Client: What are the target and the starting design?

Consultant: The target is a bacterial MoaD/ThiS family protein, and the binder is a nanobody. Structures and binding effects here are computed predictions, not measurements.

Client: The target sequence is: MMARVEVQLPSVFTPIVAGRLAFALEAESLRAAWQALRRERPEVGLHLFDENGELRRHVLCFHNDRNSRWLQGGDAPLRDGDTLLFMQAVSGG

The starting nanobody, numbered sequentially, is: QVQLQESGGGLVQAGGSLRLSCAASGNILSIDVNGWYRQAPGKEREFVAAIDSSGSTKYADSVKGRFTISRDNAKNTVYLQMNSLKPEDTAVYYCASADLDYWGQGTQVTVSS

Co-folded model of the target and the binder:
């Protein structure tokens, strides 16, 4: 079922989103939320995901307190009130 | 390969404090030590804290207000200041890279009542 979750972006996105670093999103699952971001917010999705829809190497996504990479390619259901926090680690490349 | 080295663990009384350090060594272009995890005996490893390149932080609910993650970019070192420690915080603490591909060997934290 669709859940309403809050997406939180890293501050580096401020100019891209005109300061709106947090916003609501509806999706059934974590991976569906990623696809929704790519579709509905391509200017954000371009920086978070590669051409296959996977997180870029130095991007983190926390579903509540769980690092999404813990799923090792799997998916997770979302519930109303969940948060998806994106963080961007420093990489030289 | 890259080695992550945790230090600063030990035995401490409940209510006490410890500061953990994690340093990266070796030659890797993209290693970015960014998070702390912990594993108590018989339990799954769990997230504790993360810090990103801008200094923004994320904490597990169980440690919010008690633990502070920080980094010294000049030393490529990440720290975890642990205050108001509880016996429930007893675990091996690991630092890890953002992509979870690189982990340290762990440092034991034991909190006695």
């Amino acid at each position: 079922m669709m859940a309403r979750v809050e997406v939180q972006l890293p501050s580096v996105f401020t100019p891209i989103v005109a300061g709106r670093l947090a916003f609501a999103l509806e999706a059934e699952s974590l991976r569906a939320a990623w696809q929704a971001l790519r579709r509905e917010r391509p200017e954000v999705g371009l920086h978070l995901f590669d051409e296959n829809g996977e997180l870029r190497r130095h991007v983190l996504c926390f579903h509540n307190d769980r690092n999404s990479r813990w799923l090792q390619g799997g998916d997770a259901p979302l519930r109303d009130g969940d948060t998806l926090l994106f963080m961007q680690a420093v990489s030289g490349g | 390969q890259v080695q992550l080295q945790e230090s600063g663990g030990g035995l401490v009384q409940a209510g006490g404090s410890l500061r953990l350090s994690c340093a990266a060594s070796g030659n890797i272009l993209s290693i970015d030590v960014n998070g702390w995890y912990r594993q108590a005996p018989g339990k799954e490893r769990e997230f504790v804290a993360a810090i990103d390149s801008s200094g923004s932080t994320k904490y597990a609910d169980s440690v919010k207000g008690r633990f502070t993650i920080s980094r010294d970019n000049a030393k490529n070192t990440v720290y975890l200041q642990m205050n108001s420690l509880k016996p429930e915080d007893t675990a091996v603490y690991y630092c890890a890279s953002a992509d979870l591909d690189y982990w340290g060997q762990g440092t034991q934290v034991t909190v006695s009542s």

How does it sit?

Consultant: CDR2 covers the target's strand residues Phe62, Leu85 and Met87, with binder Lys58 also forming a salt bridge to target Asp65. CDR1 reaches the target's Leu60, Ala89 and Val90, while CDR3 and the framework meet its helical Arg69 and Trp70.

Client: What about Ala50→Leu and Ser53→Asp in CDR2, with Asp99→Ser and Leu100→Phe in CDR3?

Consultant: This candidate is predicted to bind far worse than its parent, the starting design. It has no reliable pose. Leucine may crowd the spot where Ala50 meets target Phe62 and Met87, but any of the mutations could be responsible.

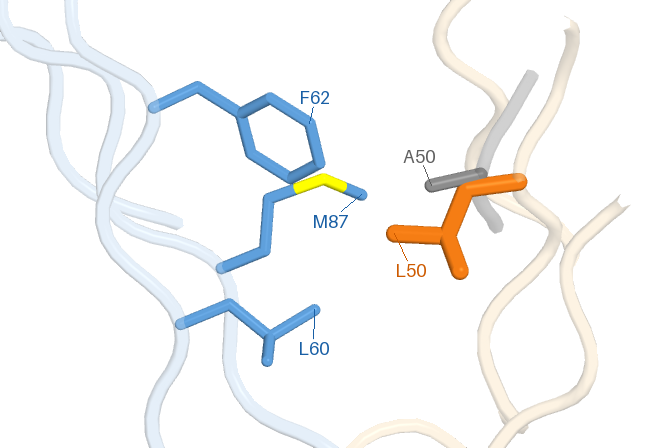
Ala50→Leu near target Leu60, Phe62 and Met87, with the old side chain gray, the new orange and target residues blue. The close-ups each come from a single predicted structure, whose polar contacts are dashed; the text follows the consensus of the predictions, so the two can differ.

Client: And Ser56→Asp in CDR2?

Consultant: It is predicted to bind better and becomes the parent. Serine only grazes target Met87, whereas aspartate hydrogen-bonds to both the backbone and side chain of target Ser11. A carboxylate accepts hydrogen bonds well, which probably explains the gain.

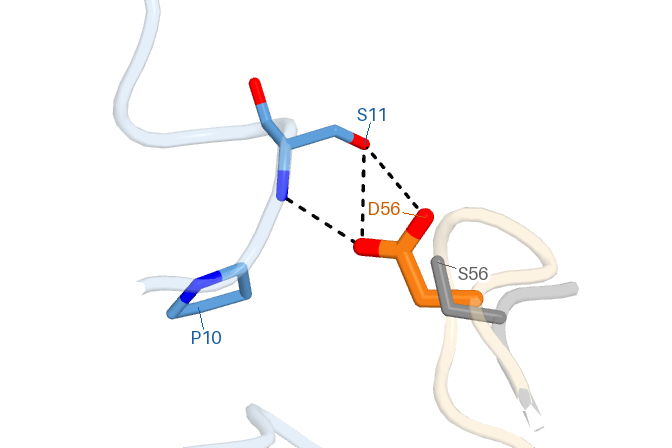
Ser56→Asp beside target Pro10 and Ser11.

Client: Ile31→Asp and Val33→Ile in CDR1, with Ser53→Ala?

Consultant: Predicted binding is better, so all three carry forward. Asp31 takes over contact with target Val90 from binder Asp32. Ala53 pairs its backbone with target Gln88, which needs no hydroxyl, and lies against target Ala89 and Val90. Ile33 makes no lasting contact here, and the credit cannot be divided.

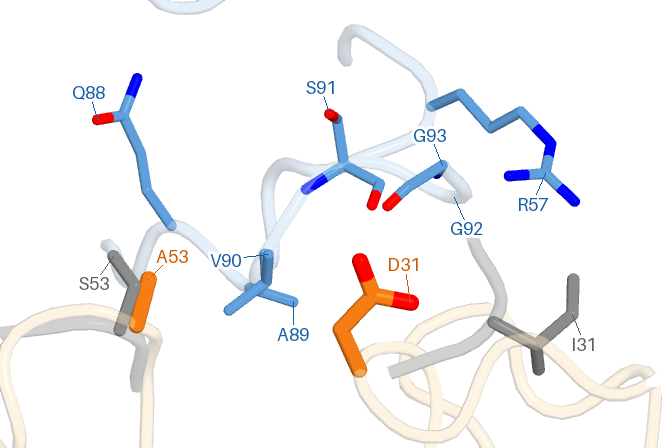
Ser53→Ala and Ile31→Asp near target Gln88, Ala89 and Val90.

Client: Ala50→Ile, Asp52→Ile, Thr57→Trp and Lys58→Glu, all in CDR2?

Consultant: The candidate is predicted to bind far worse, with no dependable pose. Glutamate would put a negative charge where Lys58 pairs with target Asp65, and the other mutations add bulk around target Met87. Either could hurt.

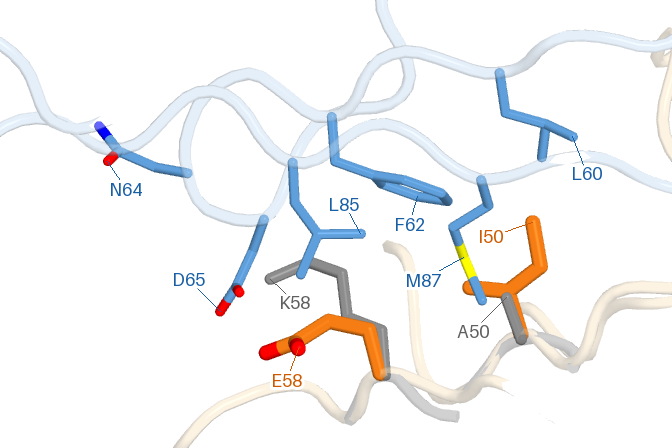
Lys58→Glu and Ala50→Ile overlaid on the parent's pose, near target Phe62, Asp65 and Met87.

Client: Leu100→Pro alone?

Consultant: It is predicted to bind worse, so the parent stays. Leucine spans target Asn67, Arg69 and Trp70, while the shorter proline keeps only Arg69. Binder Asp31 and Asp99 also lose contacts, suggesting a wider shift.

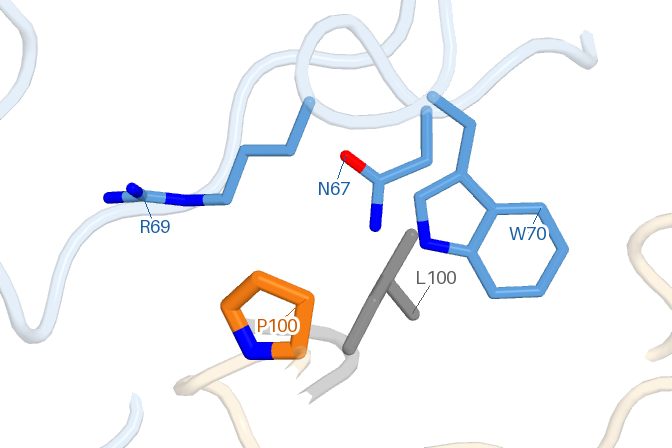
Leu100→Pro beside target Asn67, Arg69 and Trp70.

Client: Ala50→Ile, Asp52→Glu, Ser54→Leu and Lys58→Gly in CDR2?

Consultant: Binding is predicted to be far worse, and the placement is uncertain. Glycine cannot supply lysine's charge or its packing against the target's strands, though the accompanying mutations may contribute.

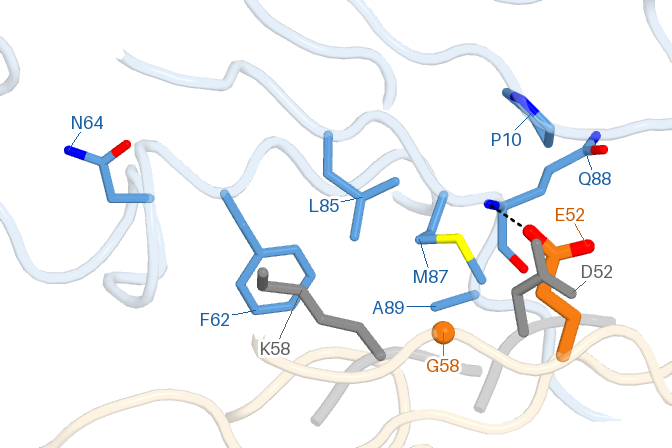
Asp52→Glu and Lys58→Gly near target Phe62, Leu85 and Met87.

Client: Asp31→Ser and Asn34→Thr in CDR1, with Asp99→Arg?

Consultant: This one is predicted to bind far worse. Ser31 gains a backbone hydrogen bond to target Val90, but Thr34 loses target Leu60. Arg99 leaves target Arg69, perhaps through charge repulsion. Binder Ile33 gains contacts as Arg45, Ala50 and Lys58 lose some.

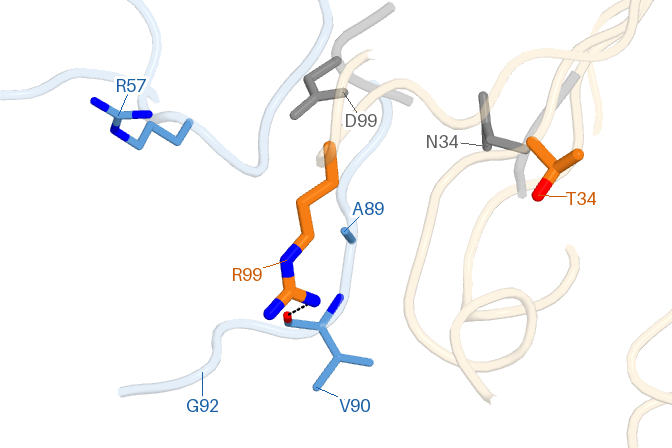
Asp99→Arg and Asn34→Thr near target Arg57 and Val90, with the parent overlaid on the new pose.

Client: Ser54→Val, Asp56→Met and Lys58→Pro?

Consultant: They are predicted to make binding far worse, leaving no trustworthy pose. Methionine cannot reproduce aspartate's hydrogen bonds to target Ser11, and proline removes the salt bridge and may distort the binder's strand.

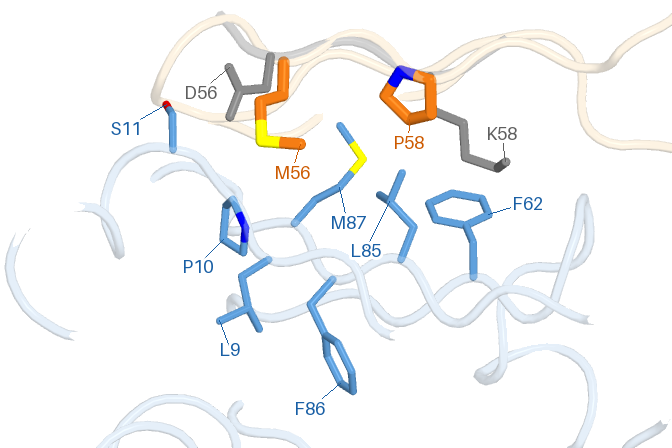
Lys58→Pro and Asp56→Met overlaid on the parent's pose, near target Ser11, Phe62 and Leu85.

Client: Asp56→Arg with Lys58→Ser?

Consultant: The pair is predicted to bind far worse, with no settled pose. Arginine offers donors where target Ser11 seems to favor an acceptor, and serine is too short and uncharged to replace lysine.

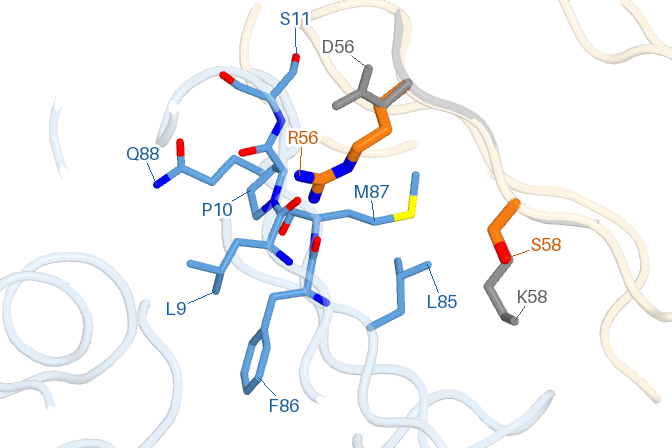
Lys58→Ser and Asp56→Arg overlaid on the parent's pose, near target Ser11, Leu85 and Met87.

Client: Lys58→Arg by itself?

Consultant: It is predicted to bind far worse. Arginine still touches target Leu85 and Met87, but loses Phe62, the hydrogen bond to Asn64's backbone and the salt bridge to Asp65. Positive charge alone appears insufficient: the site probably needs lysine's slim chain and compact tip.

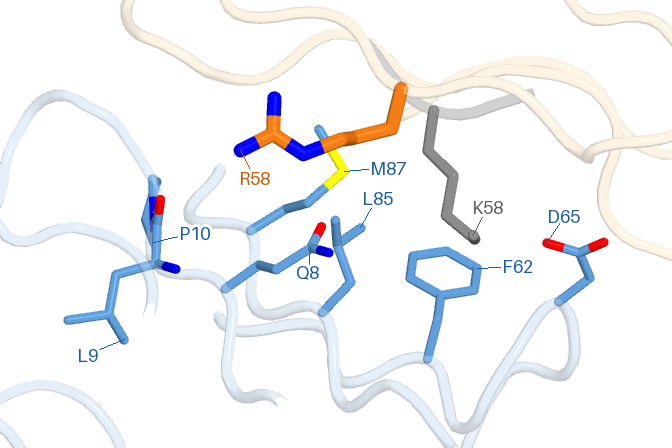
Lys58→Arg near target Phe62, Asp65, Leu85 and Met87.

Client: Asp31→Gly, Ile51→Phe and Asp99→Gln, one in each CDR?

Consultant: Predicted binding is far worse, without a credible pose. The mutations alter side chains at target Val90 and Arg69 and enlarge one that hardly reaches the target. Which matters most is unclear.

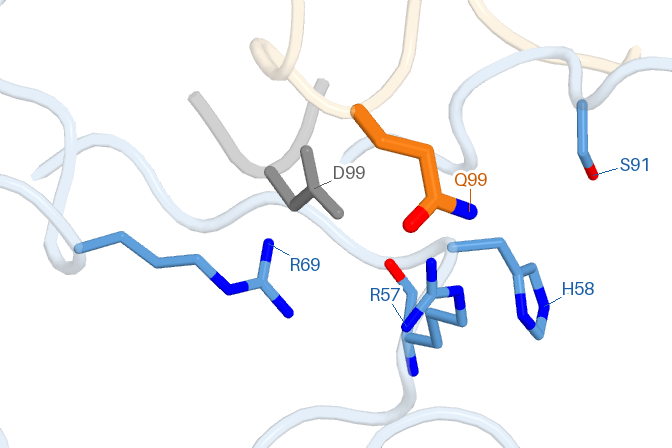
Asp99→Gln near target Arg57, His58 and Arg69.

Client: Leu29→Phe and Asp32→Leu in CDR1, with Ser54→Asp and Leu100→Phe?

Consultant: This candidate is predicted to bind far worse. The contacts do little to explain it: Phe100 keeps leucine's partners, positions 29 and 54 remain peripheral, and Leu32 gives up only faint contacts.

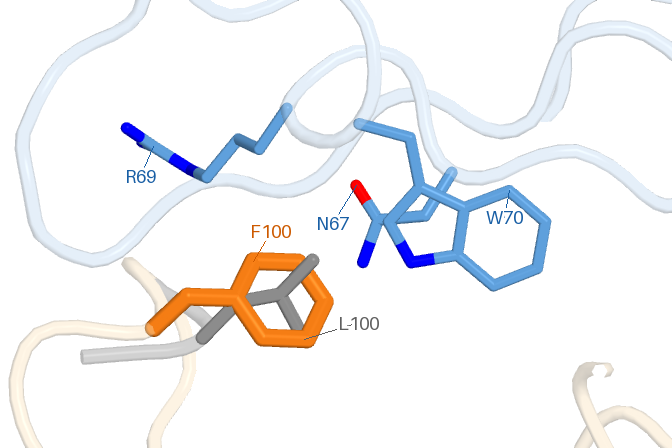
Leu100→Phe beside target Asn67, Arg69 and Trp70.

Client: Leu29→Val alone?

Consultant: It is predicted to bind about the same and is not kept. Neither side chain holds a steady contact with the target.

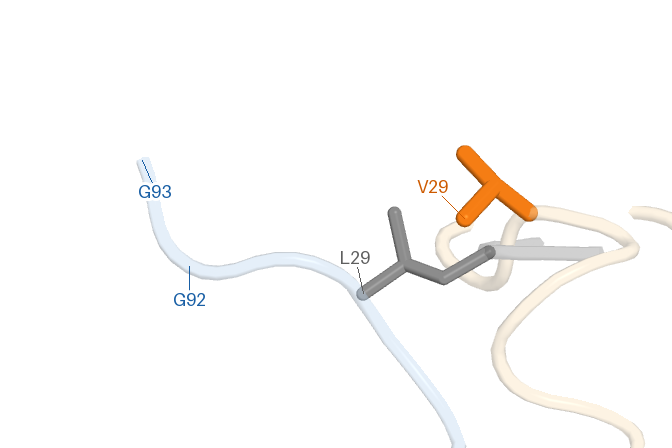
Leu29→Val with target Gly92 and Gly93.

Client: Ile51→Leu in CDR2?

Consultant: Predicted binding is essentially unchanged, and the parent stands. These similarly sized hydrophobic residues both just brush target Met87.

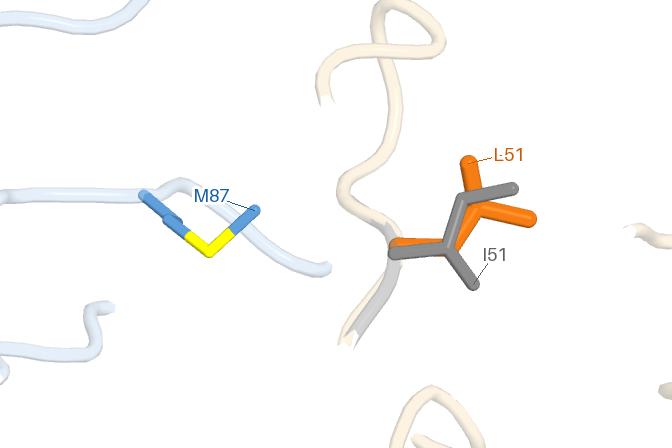
Ile51→Leu near target Met87.

Client: Ile28→Thr and Asp32→Ser in CDR1, Tyr59→His in CDR2, and Leu100→Pro?

Consultant: The combination is predicted to bind better and is the new parent. None of the new residues makes much contact, and Pro100 loses target Arg69 and Trp70. However, binder Asp31 gains a backbone hydrogen bond to target Val90, and Ile33 settles against target Leu60 and Met87. A CDR1 rearrangement may outweigh the losses, since proline alone was unfavorable.

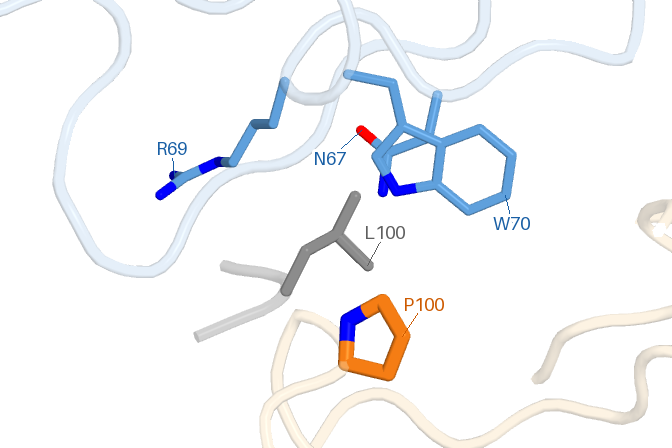
Leu100→Pro near target Asn67, Arg69 and Trp70.

Client: Ile33→Tyr, Asp52→Asn, Thr57→Val and Lys58→Thr?

Consultant: They are predicted to bind far worse, with no convincing pose. Tyrosine may be too large for Ile33's place among target Leu60, Met87, Gln88 and Ala89, though losing Lys58 could be enough.

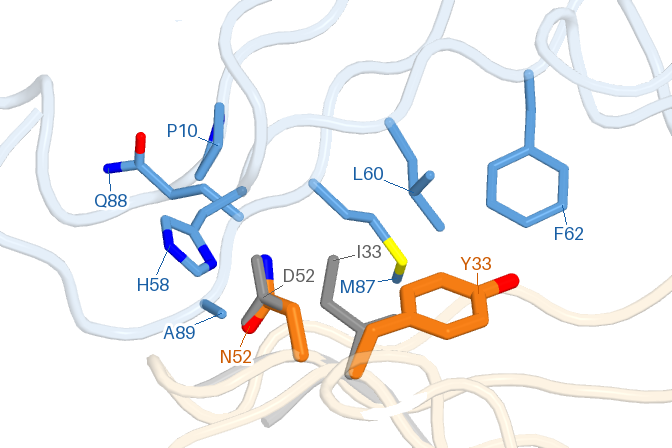
Ile33→Tyr and Asp52→Asn overlaid on the parent's pose, near target Leu60, Met87 and Gln88.

Client: Ser30→Lys in CDR1, with Ser54→Leu?

Consultant: The pair is predicted to bind far worse. Leu54 packs against target Val12, which serine only skims, while Lys30 loses a slight contact with target Val90. Those changes do not account for so large a drop.

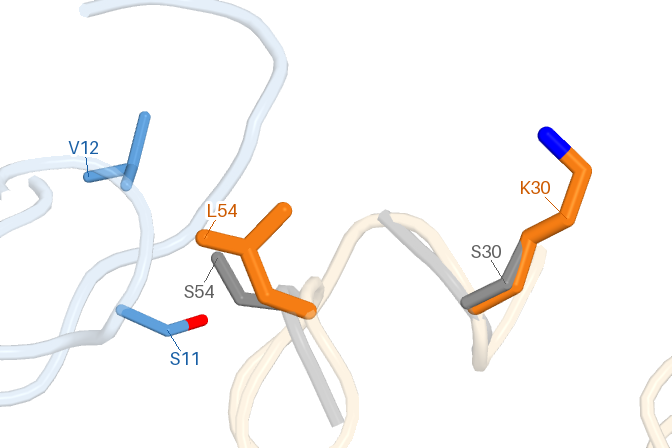
Ser54→Leu and Ser30→Lys with target Ser11 and Val12.

Client: Ser54→Phe, with Ala98→Asn in CDR3?

Consultant: This candidate is predicted to bind better, and both mutations are kept. Phe54 rests against target Val12 and Gln88, and Asn98 lightly touches target Leu60 and Ala89. Binder Trp103 gains target Trp70, although Asp99 loses a salt bridge to target Arg69. The ring's broad surface plausibly helps, but neither mutation is isolated.

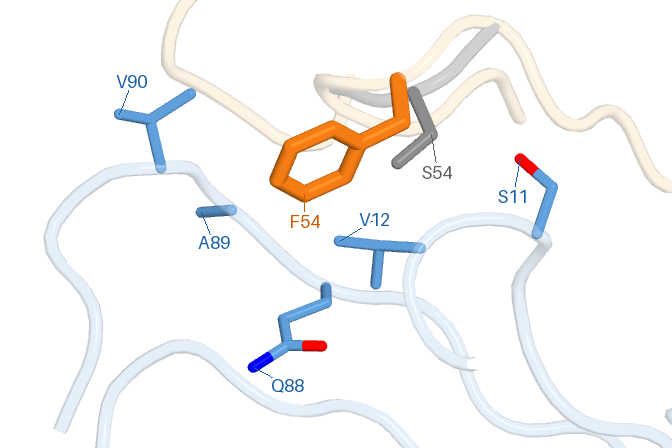
Ser54→Phe near target Val12 and Gln88.

Client: Ile51→Val, Phe54→Gly, Lys58→Tyr and Pro100→Gly?

Consultant: Binding is predicted to be far worse, so the parent remains. Gly54 forfeits the ring's packing, and Val51 and Gly100 lose their faint contacts. Tyr58 touches target Leu85 and Met87 but lacks lysine's bonds to target Asn64 and Asp65.

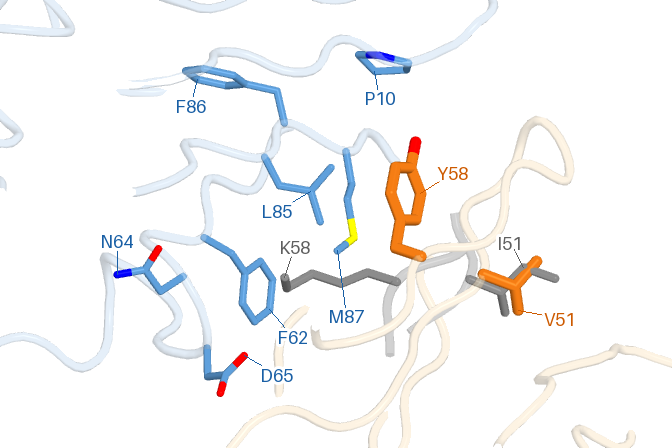
Lys58→Tyr and Ile51→Val near target Asp65, Leu85 and Met87.

Client: Which design is best overall?

Consultant: The one that adds Ser54→Phe and Ala98→Asn to the mutations kept earlier. It is predicted to bind far better than the start, with a confidently modelled interface.

Its sequence is: QVQLQESGGGLVQAGGSLRLSCAASGNTLSDSINGWYRQAPGKEREFVAAIDAFGDTKHADSVKGRFTISRDNAKNTVYLQMNSLKPEDTAVYYCASNDPDYWGQGTQVTVSS

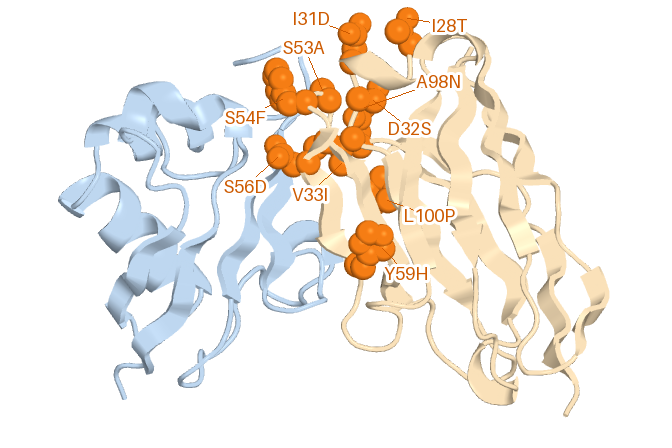
The final complex, with the target pale blue, the binder pale orange and side chains that differ from the start as orange spheres.

Client: What does this target want from a binder?

Consultant: The predictions most clearly favor Lys58, lying across target Phe62 and Leu85 and bonding to target Asn64 and Asp65, and Asp56, accepting hydrogen bonds from target Ser11.

With less certainty, they favor Ile33 and a small Ala50 against target Met87, and an aromatic Phe54 at target Val12. Binder Asp52 and Ala53 bond to target Gln88's backbone, and Asp31 to Val90's. Framework Phe47 covers target Phe62, while Tyr37, Arg45 and Trp103 surround target Trp70.

They disfavor replacing Lys58, even with arginine. Enlarging Ala50 or replacing Asp56 or Asp99 also looks risky, although those mutations appear only in combinations.